Reading an antibody interface on a DUF503 protein

The surface covered by this antibody Fv is a mostly helical face, with adjoining loops, of a DUF503 domain-containing protein from Bacillota. Every structure and binding outcome here is computed, and none is measured.

Target: MFIYLLEVELLLEDCYSLKDKRRIIRSILDYARNQLKISSCEISNHDTYNLTRLGFVTISNQRNLAKDMLEQWLERIISYYPVQLQHYIIEER

Starting binder: VH: EVQLVESGGGLIQPGGSLRLSCSASEFTLDDYVMTWVRQAPGKGLEWVSIIGLFGRTNYADSVKGRFSISRDDSRNTLYLQMNSLRAEDTAVYYCARLSQELVEYRFLDSLDIWGQGTMVTVSS VL: QSALTQPPSASGSPGQSVTISCTGTRSDAGRYDYISWYQQHPGKAPKLIISEVSHRPSGVPARFSGSKSGNRASLTVSGLQTEDEADYYCSSPLLRERRIVFGTGTKVTVL

The predicted pose of the binder on its target:
């Protein structure tokens, strides 16, 4: 049984209000919960309207599947959402 | 039942402008990444433009600076504004939807729904 | 330069198998890990037949199959039927670049 963590720090493009930030973050986190069936939350930078740090955790009985899914999810976040990747970590726990 | 319908094609002179529309039925356009793909007569498929969630866009080099993709959530409609048209822009233009399905831990990043296409002819 | 290359044509008799290749360039090594295939009959819009190398959408006949080895993806049509005569395109979504690349296309003829 393998547990993987993705932590990602994102700069929000053309985002000038906490309302706009919350729309983007909620969409990312809700997709992860509802479609990917993984645990997700905003970890830090709650007071900064154009910066966020998000966390995602998944479990699988196959090591490569859990890791590969999180890598694809990261690519999808940076491709589909108006964000720029600042930093990320993918770790087995 | 899930459907895309393009319109707005026609005959235009070089240097002219034209706006294509793509209406979506039975799904919300704003929830999906959307694309324009074109096909010149007798030729292959060529990607033209993409619009992501929350409005992030990109364009093929051949149309960059001349074409603009957008959408109107209230009308559930995708647009392609084409300016400074050239003869080589003559093609059938399709709109298409990028899938959001996840199967066996893999994202299906494929164009699962296509419209019927609308013909744009750029000729003197 | 980043085009996906396909043979311009392929043919087979009814009941035979036809395999179409889709090859990325070396300058794009690893960029074309996930390939989809589209079928297009004359005068019609393209239709998705294989997603992400080998996944067959609902409603697509089982005689269509996909595979990949290295930088080469393949579409195989087994038990070829006359309605399989069409143009076939491979495609890869380069989502990090917010681009989509199409192959050069293959005309399949049923003899």
């Amino acid at each position: 049984m393998f547990i993987y963590l993705l932590e990602v720090e994102l700069l929000l493009e053309d985002c000038y209000s906490l309302k706009d930030k919350r729309r983007i973050i909620r969409s990312i986190l809700d997709y992860a919960r509802n479609q990917l069936k993984i645990s997700s939350c905003e970890i830090s930078n709650h007071d900064t309207y154009n910066l966020t740090r998000l966390g995602f955790v998944t479990i699988s009985n196959q090591r490569n599947l859990a890791k590969d899914m999180l890598e694809q999810w990261l690519e999808r976040i940076i491709s589909y959402y108006p964000v720029q990747l600042q930093h990320y970590i993918i770790e087995e726990r | 039942e899930v459907q895309l319908v393009e319109s707005g094609g026609g005959l235009i002179q070089p240097g002219g402008s034209l706006r294509l529309s793509c209406s979506a039925s039975e799904f919300t356009l704003d929830d999906y990444v959307m694309t324009w793909v074109r096909q010149a007569p007798g030729k292959g498929l060529e990607w033209v433009s993409i619009i992501g969630l929350f409005g992030r866009t990109n364009y093929a080099d051949s149309v960059k600076g001349r074409f603009s993709i957008s959408r109107d959530d209230s009308r559930n409609t995708l647009y392609l504004q084409m300016n400074s048209l050239r003869a080589e822009d003559t093609a059938v233009y399709y709109c298409a939807r990028l899938s959001q399905e996840l199967v066996e831990y893999r994202f299906l990043d494929s164009l699962d729904i296509w419209g019927q296409g609308t013909m744009v002819t750029v000729s003197s | 330069q980043s085009a996906l290359t396909q043979p311009p044509s392929a043919s087979g008799s009814p009941g035979q198998s036809v395999t179409i290749s889709c090859t990325g360039t070396r300058s794009d090594a690893g960029r074309y890990d996930y390939i989809s295939w589209y079928q297009q009959h004359p005068g019609k819009a393209p239709k998705l037949i294989i997603s992400e190398v080998s996944h067959r959408p609902s409603g697509v006949p089982a005689r269509f199959s996909g595979s990949k080895s290295g930088n080469r993806a393949s579409l195989t049509v087994s038990g070829l039927q006359t309605e399989d005569e069409a143009d076939y395109y491979c495609s890869s979504p380069l989502l990090r670049e917010r681009r989509i690349v199409f192959g050069t296309g293959t005309k399949v003829t049923v003899l």

Numbering runs sequentially along each chain, and heavy and light denote the binder's chains. Each design is made from and compared with the parent, the best design so far.

Design 1. Could heavy Phe54Leu, Phe107Trp and Asp109Ile cost the binder some of its grip?

Result: Yes, the predicted grip loosens greatly, and no reliable pose emerges. In the parent, heavy Phe54 in CDR-H2 lies against target Ile24, Tyr81 and Pro82. In CDR-H3, heavy Phe107 nestles among target Tyr31, Leu36 and Trp73, while heavy Asp109 pairs with target Arg76. Crowding or the lost charge could be responsible.

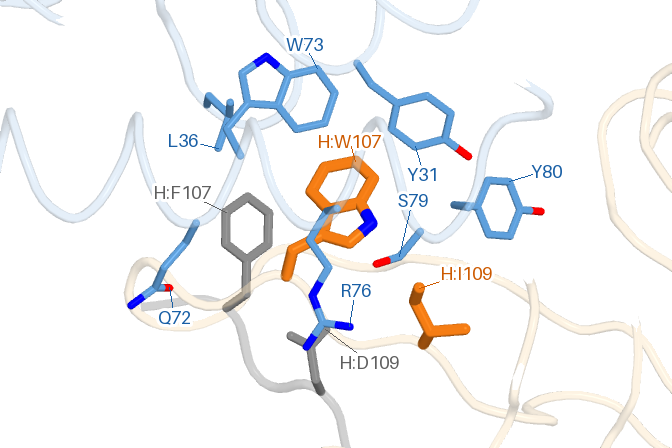
Heavy Phe107Trp and Asp109Ile near target Trp73, Arg76 and Tyr80, with old side chains gray, new ones orange and target residues blue. These views use one predicted model apiece and draw its polar contacts as dashes; the text counts only contacts that most of the models share.

Design 2. Do heavy Ser99Asp and light Arg96Ser enhance binding?

Result: No, predicted binding is about the same, and the parent stays. Heavy Ser99 only grazes target Tyr80, and aspartate finds no lasting partner. Light 96, in CDR-L3, gives up its salt bridge to target Glu75, which therefore seems dispensable.

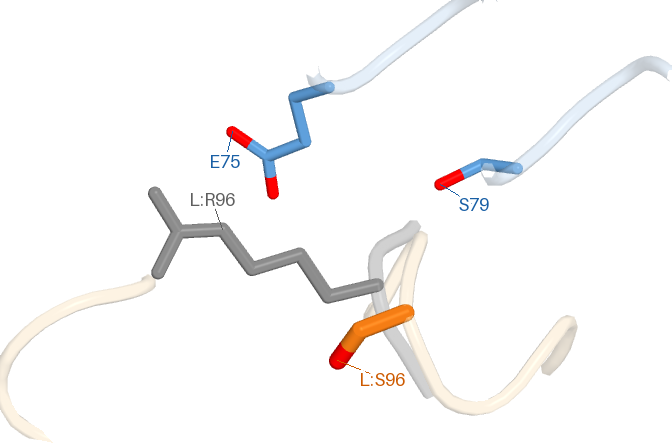
Light Arg96Ser beside target Glu75 and Ser79.

Design 3. How would you characterise the impact of heavy Tyr105Leu and light Arg96Pro on the bound state?

Result: The modelled bound state is stabilised, and this design becomes the parent. Leucine keeps the tyrosine's contact with target Met69, though not those with Leu65 and Gln72. Proline trades the salt bridge for packing against target Ile78 and Ser79, and light Arg98 now reaches the target's Ser79 backbone and Tyr80. CDR-L3 may sit better, but either substitution could supply the gain.

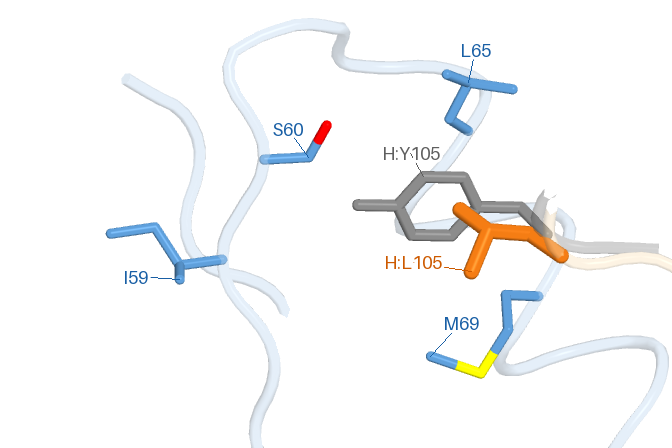
Heavy Tyr105Leu near target Leu65 and Met69.

Design 4. Do heavy Gln100Glu, heavy Leu105Arg and light Leu95Val weaken the interaction?

Result: Yes, the predicted interaction is much weaker. Glutamate loses the backbone hydrogen bond from heavy 100 to target Tyr31, and the shorter valine no longer rests on target Tyr80. Arginine gains a hydrogen bond to target Thr58, but brings charge beside nonpolar Met69.

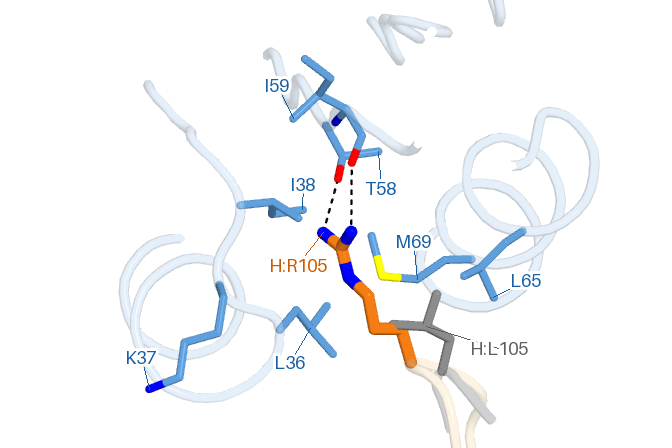
Heavy Leu105Arg near target Thr58, Leu65 and Met69.

Design 5. Compare the variant carrying heavy Phe54Glu, heavy Arg106Ser and light Leu95Phe with the parent: which binds more tightly?

Result: The parent, by a wide predicted margin; the variant has no trustworthy pose. Heavy Arg106 only brushes target Gln72, whereas light Leu95 lies against target Glu75 and Tyr80. A carboxylate at heavy 54 may suit the largely nonpolar patch at target Ile24, Tyr81 and Pro82 poorly.

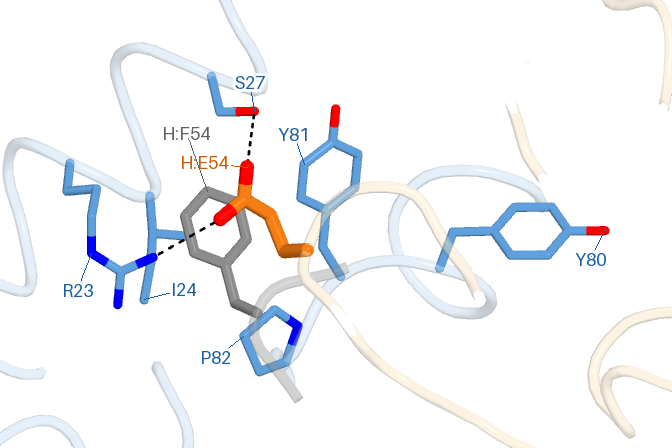
Heavy Phe54Glu near target Arg23, Ile24, Tyr81 and Pro82.

Design 6. Rate heavy Arg56Phe, heavy Arg106Ser and light Leu95Phe as positive, negative or null for affinity.

Result: Strongly negative, by prediction. Heavy Arg56, in CDR-H2, forms a salt bridge with target Glu13 and hydrogen bonds to the target backbone at Ile78, Tyr81 and Val83. Phenylalanine offers only packing. The other two substitutions, shared with design 5, may also hurt, though a pose survives here, which hints that Phe54Glu contributes to its loss there.

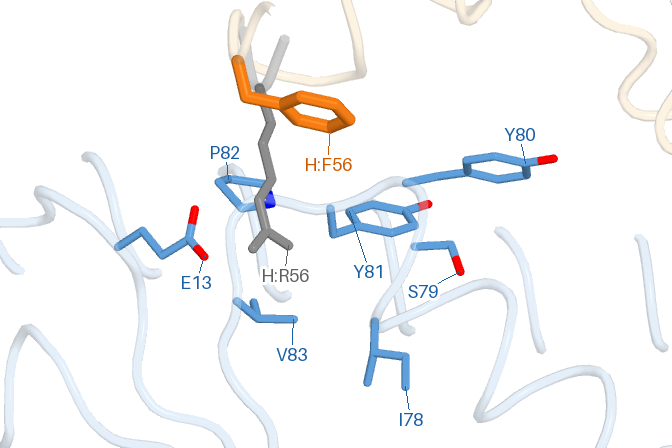
Heavy Arg56Phe near target Glu13, Ile78, Tyr81 and Val83.

Design 7. Could heavy Leu53Phe, Phe54Gly and Phe107Ile cost the binder some of its grip?

Result: No, the predicted grip tightens, and this is the new parent. Heavy Phe53 keeps the backbone hydrogen bond to target Tyr80 and packs against its ring as well as Tyr81. Heavy Ile107 exchanges target Tyr31 for Met69 while retaining Leu36, Gln72, Trp73 and Arg76. Glycine surrenders nearly all the contacts of heavy 54, so a ring there is not essential in this combination. The credit cannot be divided.

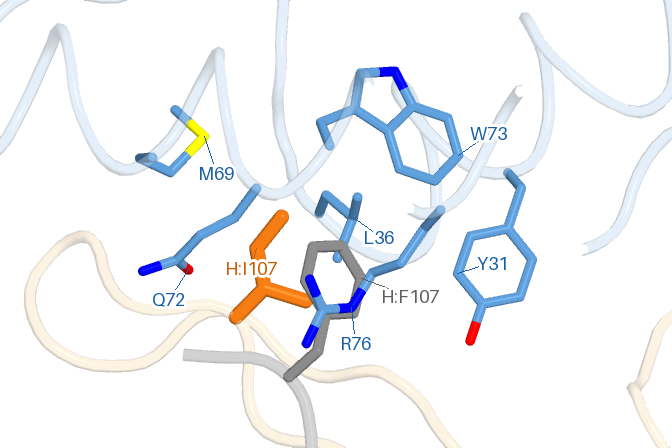
Heavy Phe107Ile among target Leu36, Met69, Trp73 and Arg76.

Design 8. Do heavy Asp31Ser and Phe53Met enhance binding?

Result: No, computed binding is essentially unaltered, and the parent is kept. Heavy 31, in CDR-H1, merely skims target Tyr31 either way. Methionine loses packing on target Tyr80 but preserves the backbone bond and the Tyr81 contact, which apparently suffice.

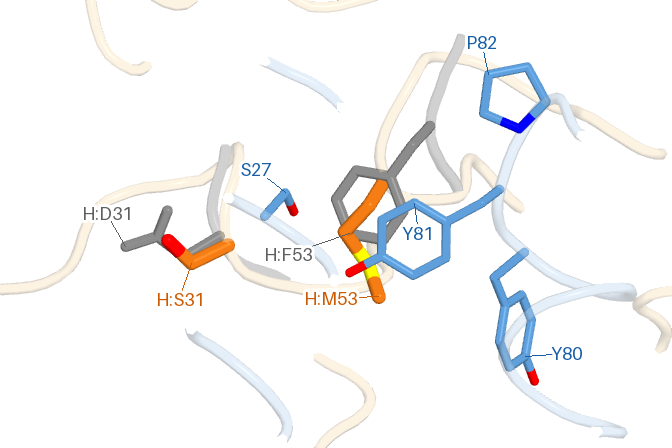
Heavy Phe53Met and Asp31Ser with target Ser27, Tyr80 and Tyr81.

Design 9. What is the impact of heavy Tyr32Asn and light Leu95Tyr on the bound state?

Result: The modelled bound state is greatly destabilised. Heavy 32 loses only faint contacts with target Tyr31 and Gln35, and light Tyr95 even adds a hydrogen bond to target Tyr80. Heavy Leu98 leaves that ring and light Tyr34 leaves target Gln72, perhaps through crowding, but the contacts do not fully explain the drop.

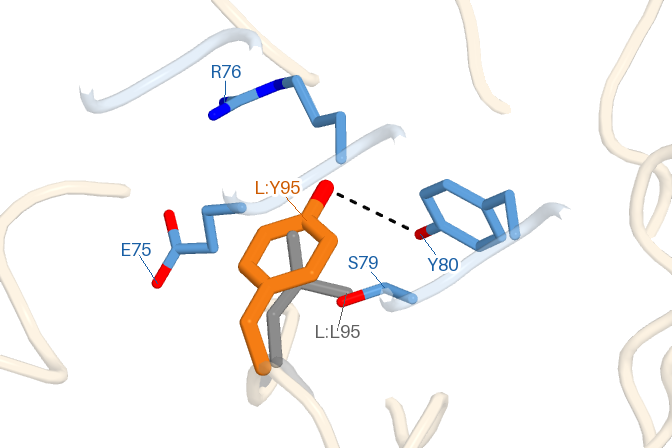
Light Leu95Tyr near target Glu75, Arg76 and Tyr80.

Design 10. Do heavy Arg56Gln and Leu102Lys weaken the interaction?

Result: Yes, the predicted interaction weakens. Glutamine still packs along target Tyr80 to Pro82, but loses the Glu13 salt bridge and the backbone hydrogen bonds, echoing design 6. Lysine, in CDR-H3, retains target Leu36 and Met69 and adds a bond to the Leu36 backbone. The lost arginine is the likelier cause.

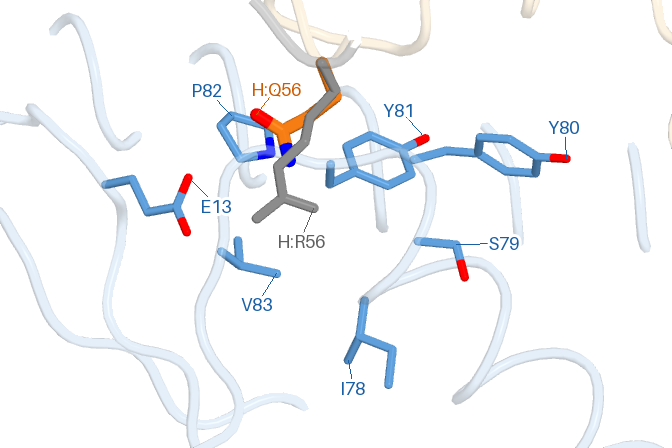
Heavy Arg56Gln near target Glu13, Tyr81, Pro82 and Val83.

Design 11. Which binds more tightly, the heavy Asp109Gly variant or the parent?

Result: The parent is predicted to bind far more tightly, and the variant finds no dependable pose. This lone substitution removes the salt bridge to target Arg76, and glycine may also loosen CDR-H3. The lost charge would fit design 1 as well.

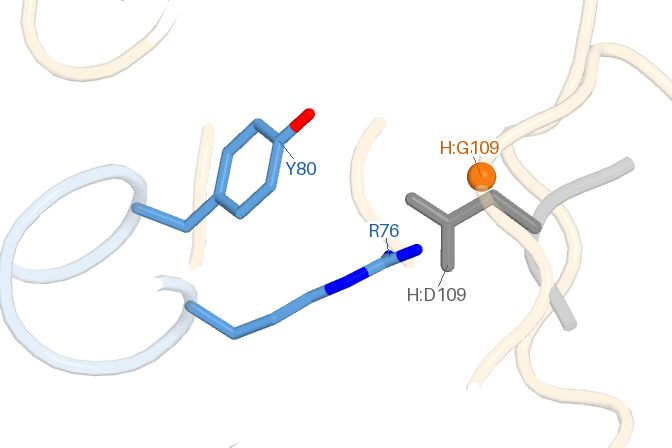
Heavy Asp109Gly beside target Arg76 and Tyr80.

Design 12. Rate heavy Ile107Val, light Pro96Glu and light Arg98Ser for affinity.

Result: Most likely negative, with a large predicted loss. Valine, one carbon shorter, no longer reaches target Leu36, Met69 or Trp73. Light Ser98 keeps the bond to the target's Ser79 backbone but loses packing on Ser79 and Tyr80, and light Glu96 makes no stable contact. Thinner packing at both sites is a plausible cause.

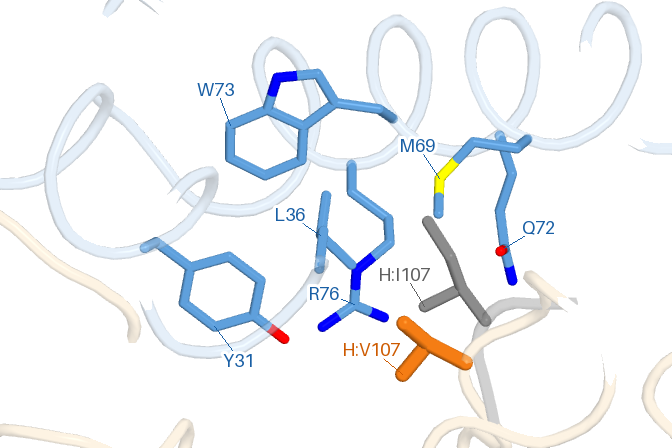
Heavy Ile107Val among target Leu36, Met69, Trp73 and Arg76.

Design 13. Could heavy Tyr32Phe and Leu102Asp loosen the binder's grip?

Result: Yes, the predicted grip loosens sharply, leaving no credible pose. Heavy 32 loses just a hydroxyl at the interface's edge. Aspartate is the stronger suspect, since it puts a short, charged side chain where leucine meets target Leu36 and Met69; the lysine of design 10 can still offer them its long hydrocarbon stem.

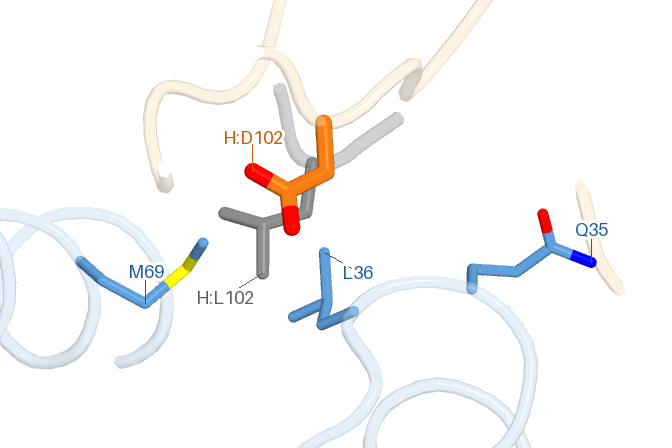
Heavy Leu102Asp near target Gln35, Leu36 and Met69.

Design 14. Does heavy Gln100Met enhance binding?

Result: Yes, it enhances predicted binding and is carried forward. Methionine keeps the backbone hydrogen bond to target Tyr31 and extends the packing from Tyr31 and Arg76 to Trp73 and Tyr80. Heavy Asp109 also regains a hydrogen bond to target Tyr80. A flexible, nonpolar side chain probably suits these aromatic surroundings better than an amide.

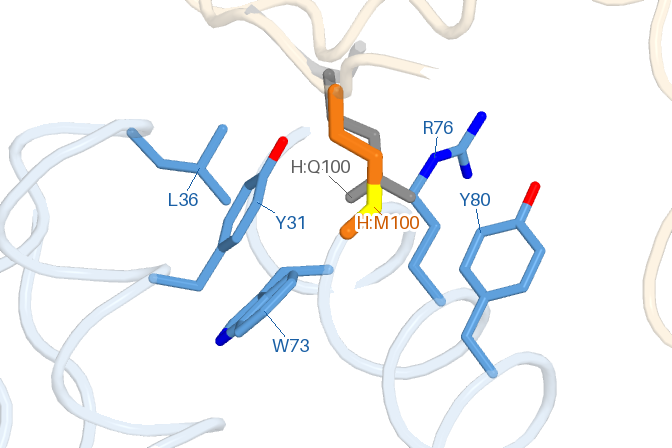
Heavy Gln100Met among target Tyr31, Trp73, Arg76 and Tyr80.

Design 15. How do heavy Val33Phe, Phe53Ile and Met100Lys affect the bound state?

Result: The modelled bound state is heavily destabilised, and the pose moves. Heavy 33, in CDR-H1, switches from target Tyr80 to Arg76, heavy Ile53 loses the backbone bond to target Tyr80, and heavy Lys100 retains only Tyr80. Added bulk and a positive charge near target Arg76 may both displace the binder.

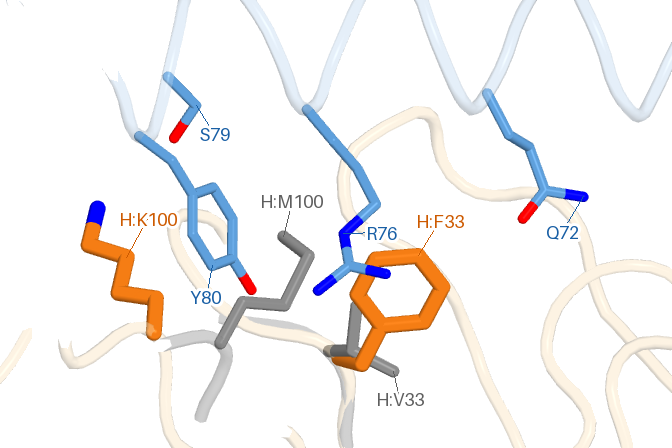
Heavy Met100Lys and Val33Phe near target Arg76 and Tyr80, with the old binder laid onto the new pose.

The best overall is design 14, with a confidently modelled interface and far better predicted binding than the start. It carries heavy Leu53Phe, Phe54Gly, Gln100Met, Tyr105Leu and Phe107Ile, plus light Arg96Pro.

Final binder: VH: EVQLVESGGGLIQPGGSLRLSCSASEFTLDDYVMTWVRQAPGKGLEWVSIIGFGGRTNYADSVKGRFSISRDDSRNTLYLQMNSLRAEDTAVYYCARLSMELVELRILDSLDIWGQGTMVTVSS VL: QSALTQPPSASGSPGQSVTISCTGTRSDAGRYDYISWYQQHPGKAPKLIISEVSHRPSGVPARFSGSKSGNRASLTVSGLQTEDEADYYCSSPLLPERRIVFGTGTKVTVL

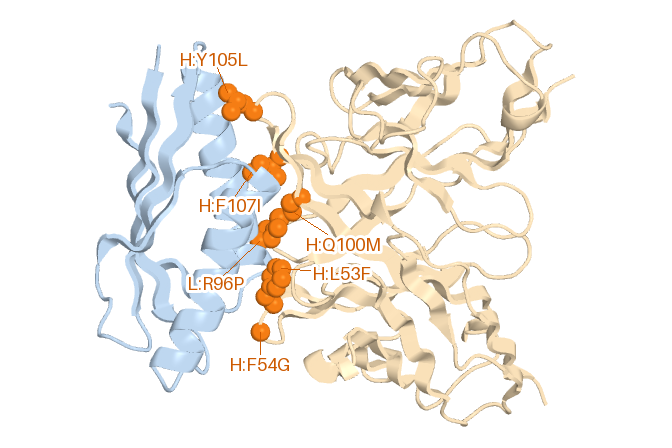
The final complex, with the target pale blue, the binder pale orange and side chains that differ from the start as orange spheres.

The predictions favor a binder that surrounds target Tyr80, using heavy Val33, Leu98 and Met100, light Leu95 and Arg98, and phenylalanine or methionine at heavy 53 with its backbone bond intact. They favor two charged anchors: heavy Asp109 for target Arg76, and heavy Arg56 for target Glu13 and the backbone at Tyr81 and Val83. Around target Leu36, Met69 and Trp73 they favor aliphatic side chains with enough reach, namely heavy Leu102 and Ile107, with heavy Leu105 alongside at target Leu65.

Heavy 31 and 99 appear tolerant, and the salt bridge to target Glu75 appears optional. The predictions argue against removing either anchor. More tentatively, since these substitutions come in groups, they disfavor charge at heavy 54, 100, 102 or 105, valine or tryptophan at heavy 107, aromatic bulk at heavy 33 or light 95, and replacing heavy Tyr32.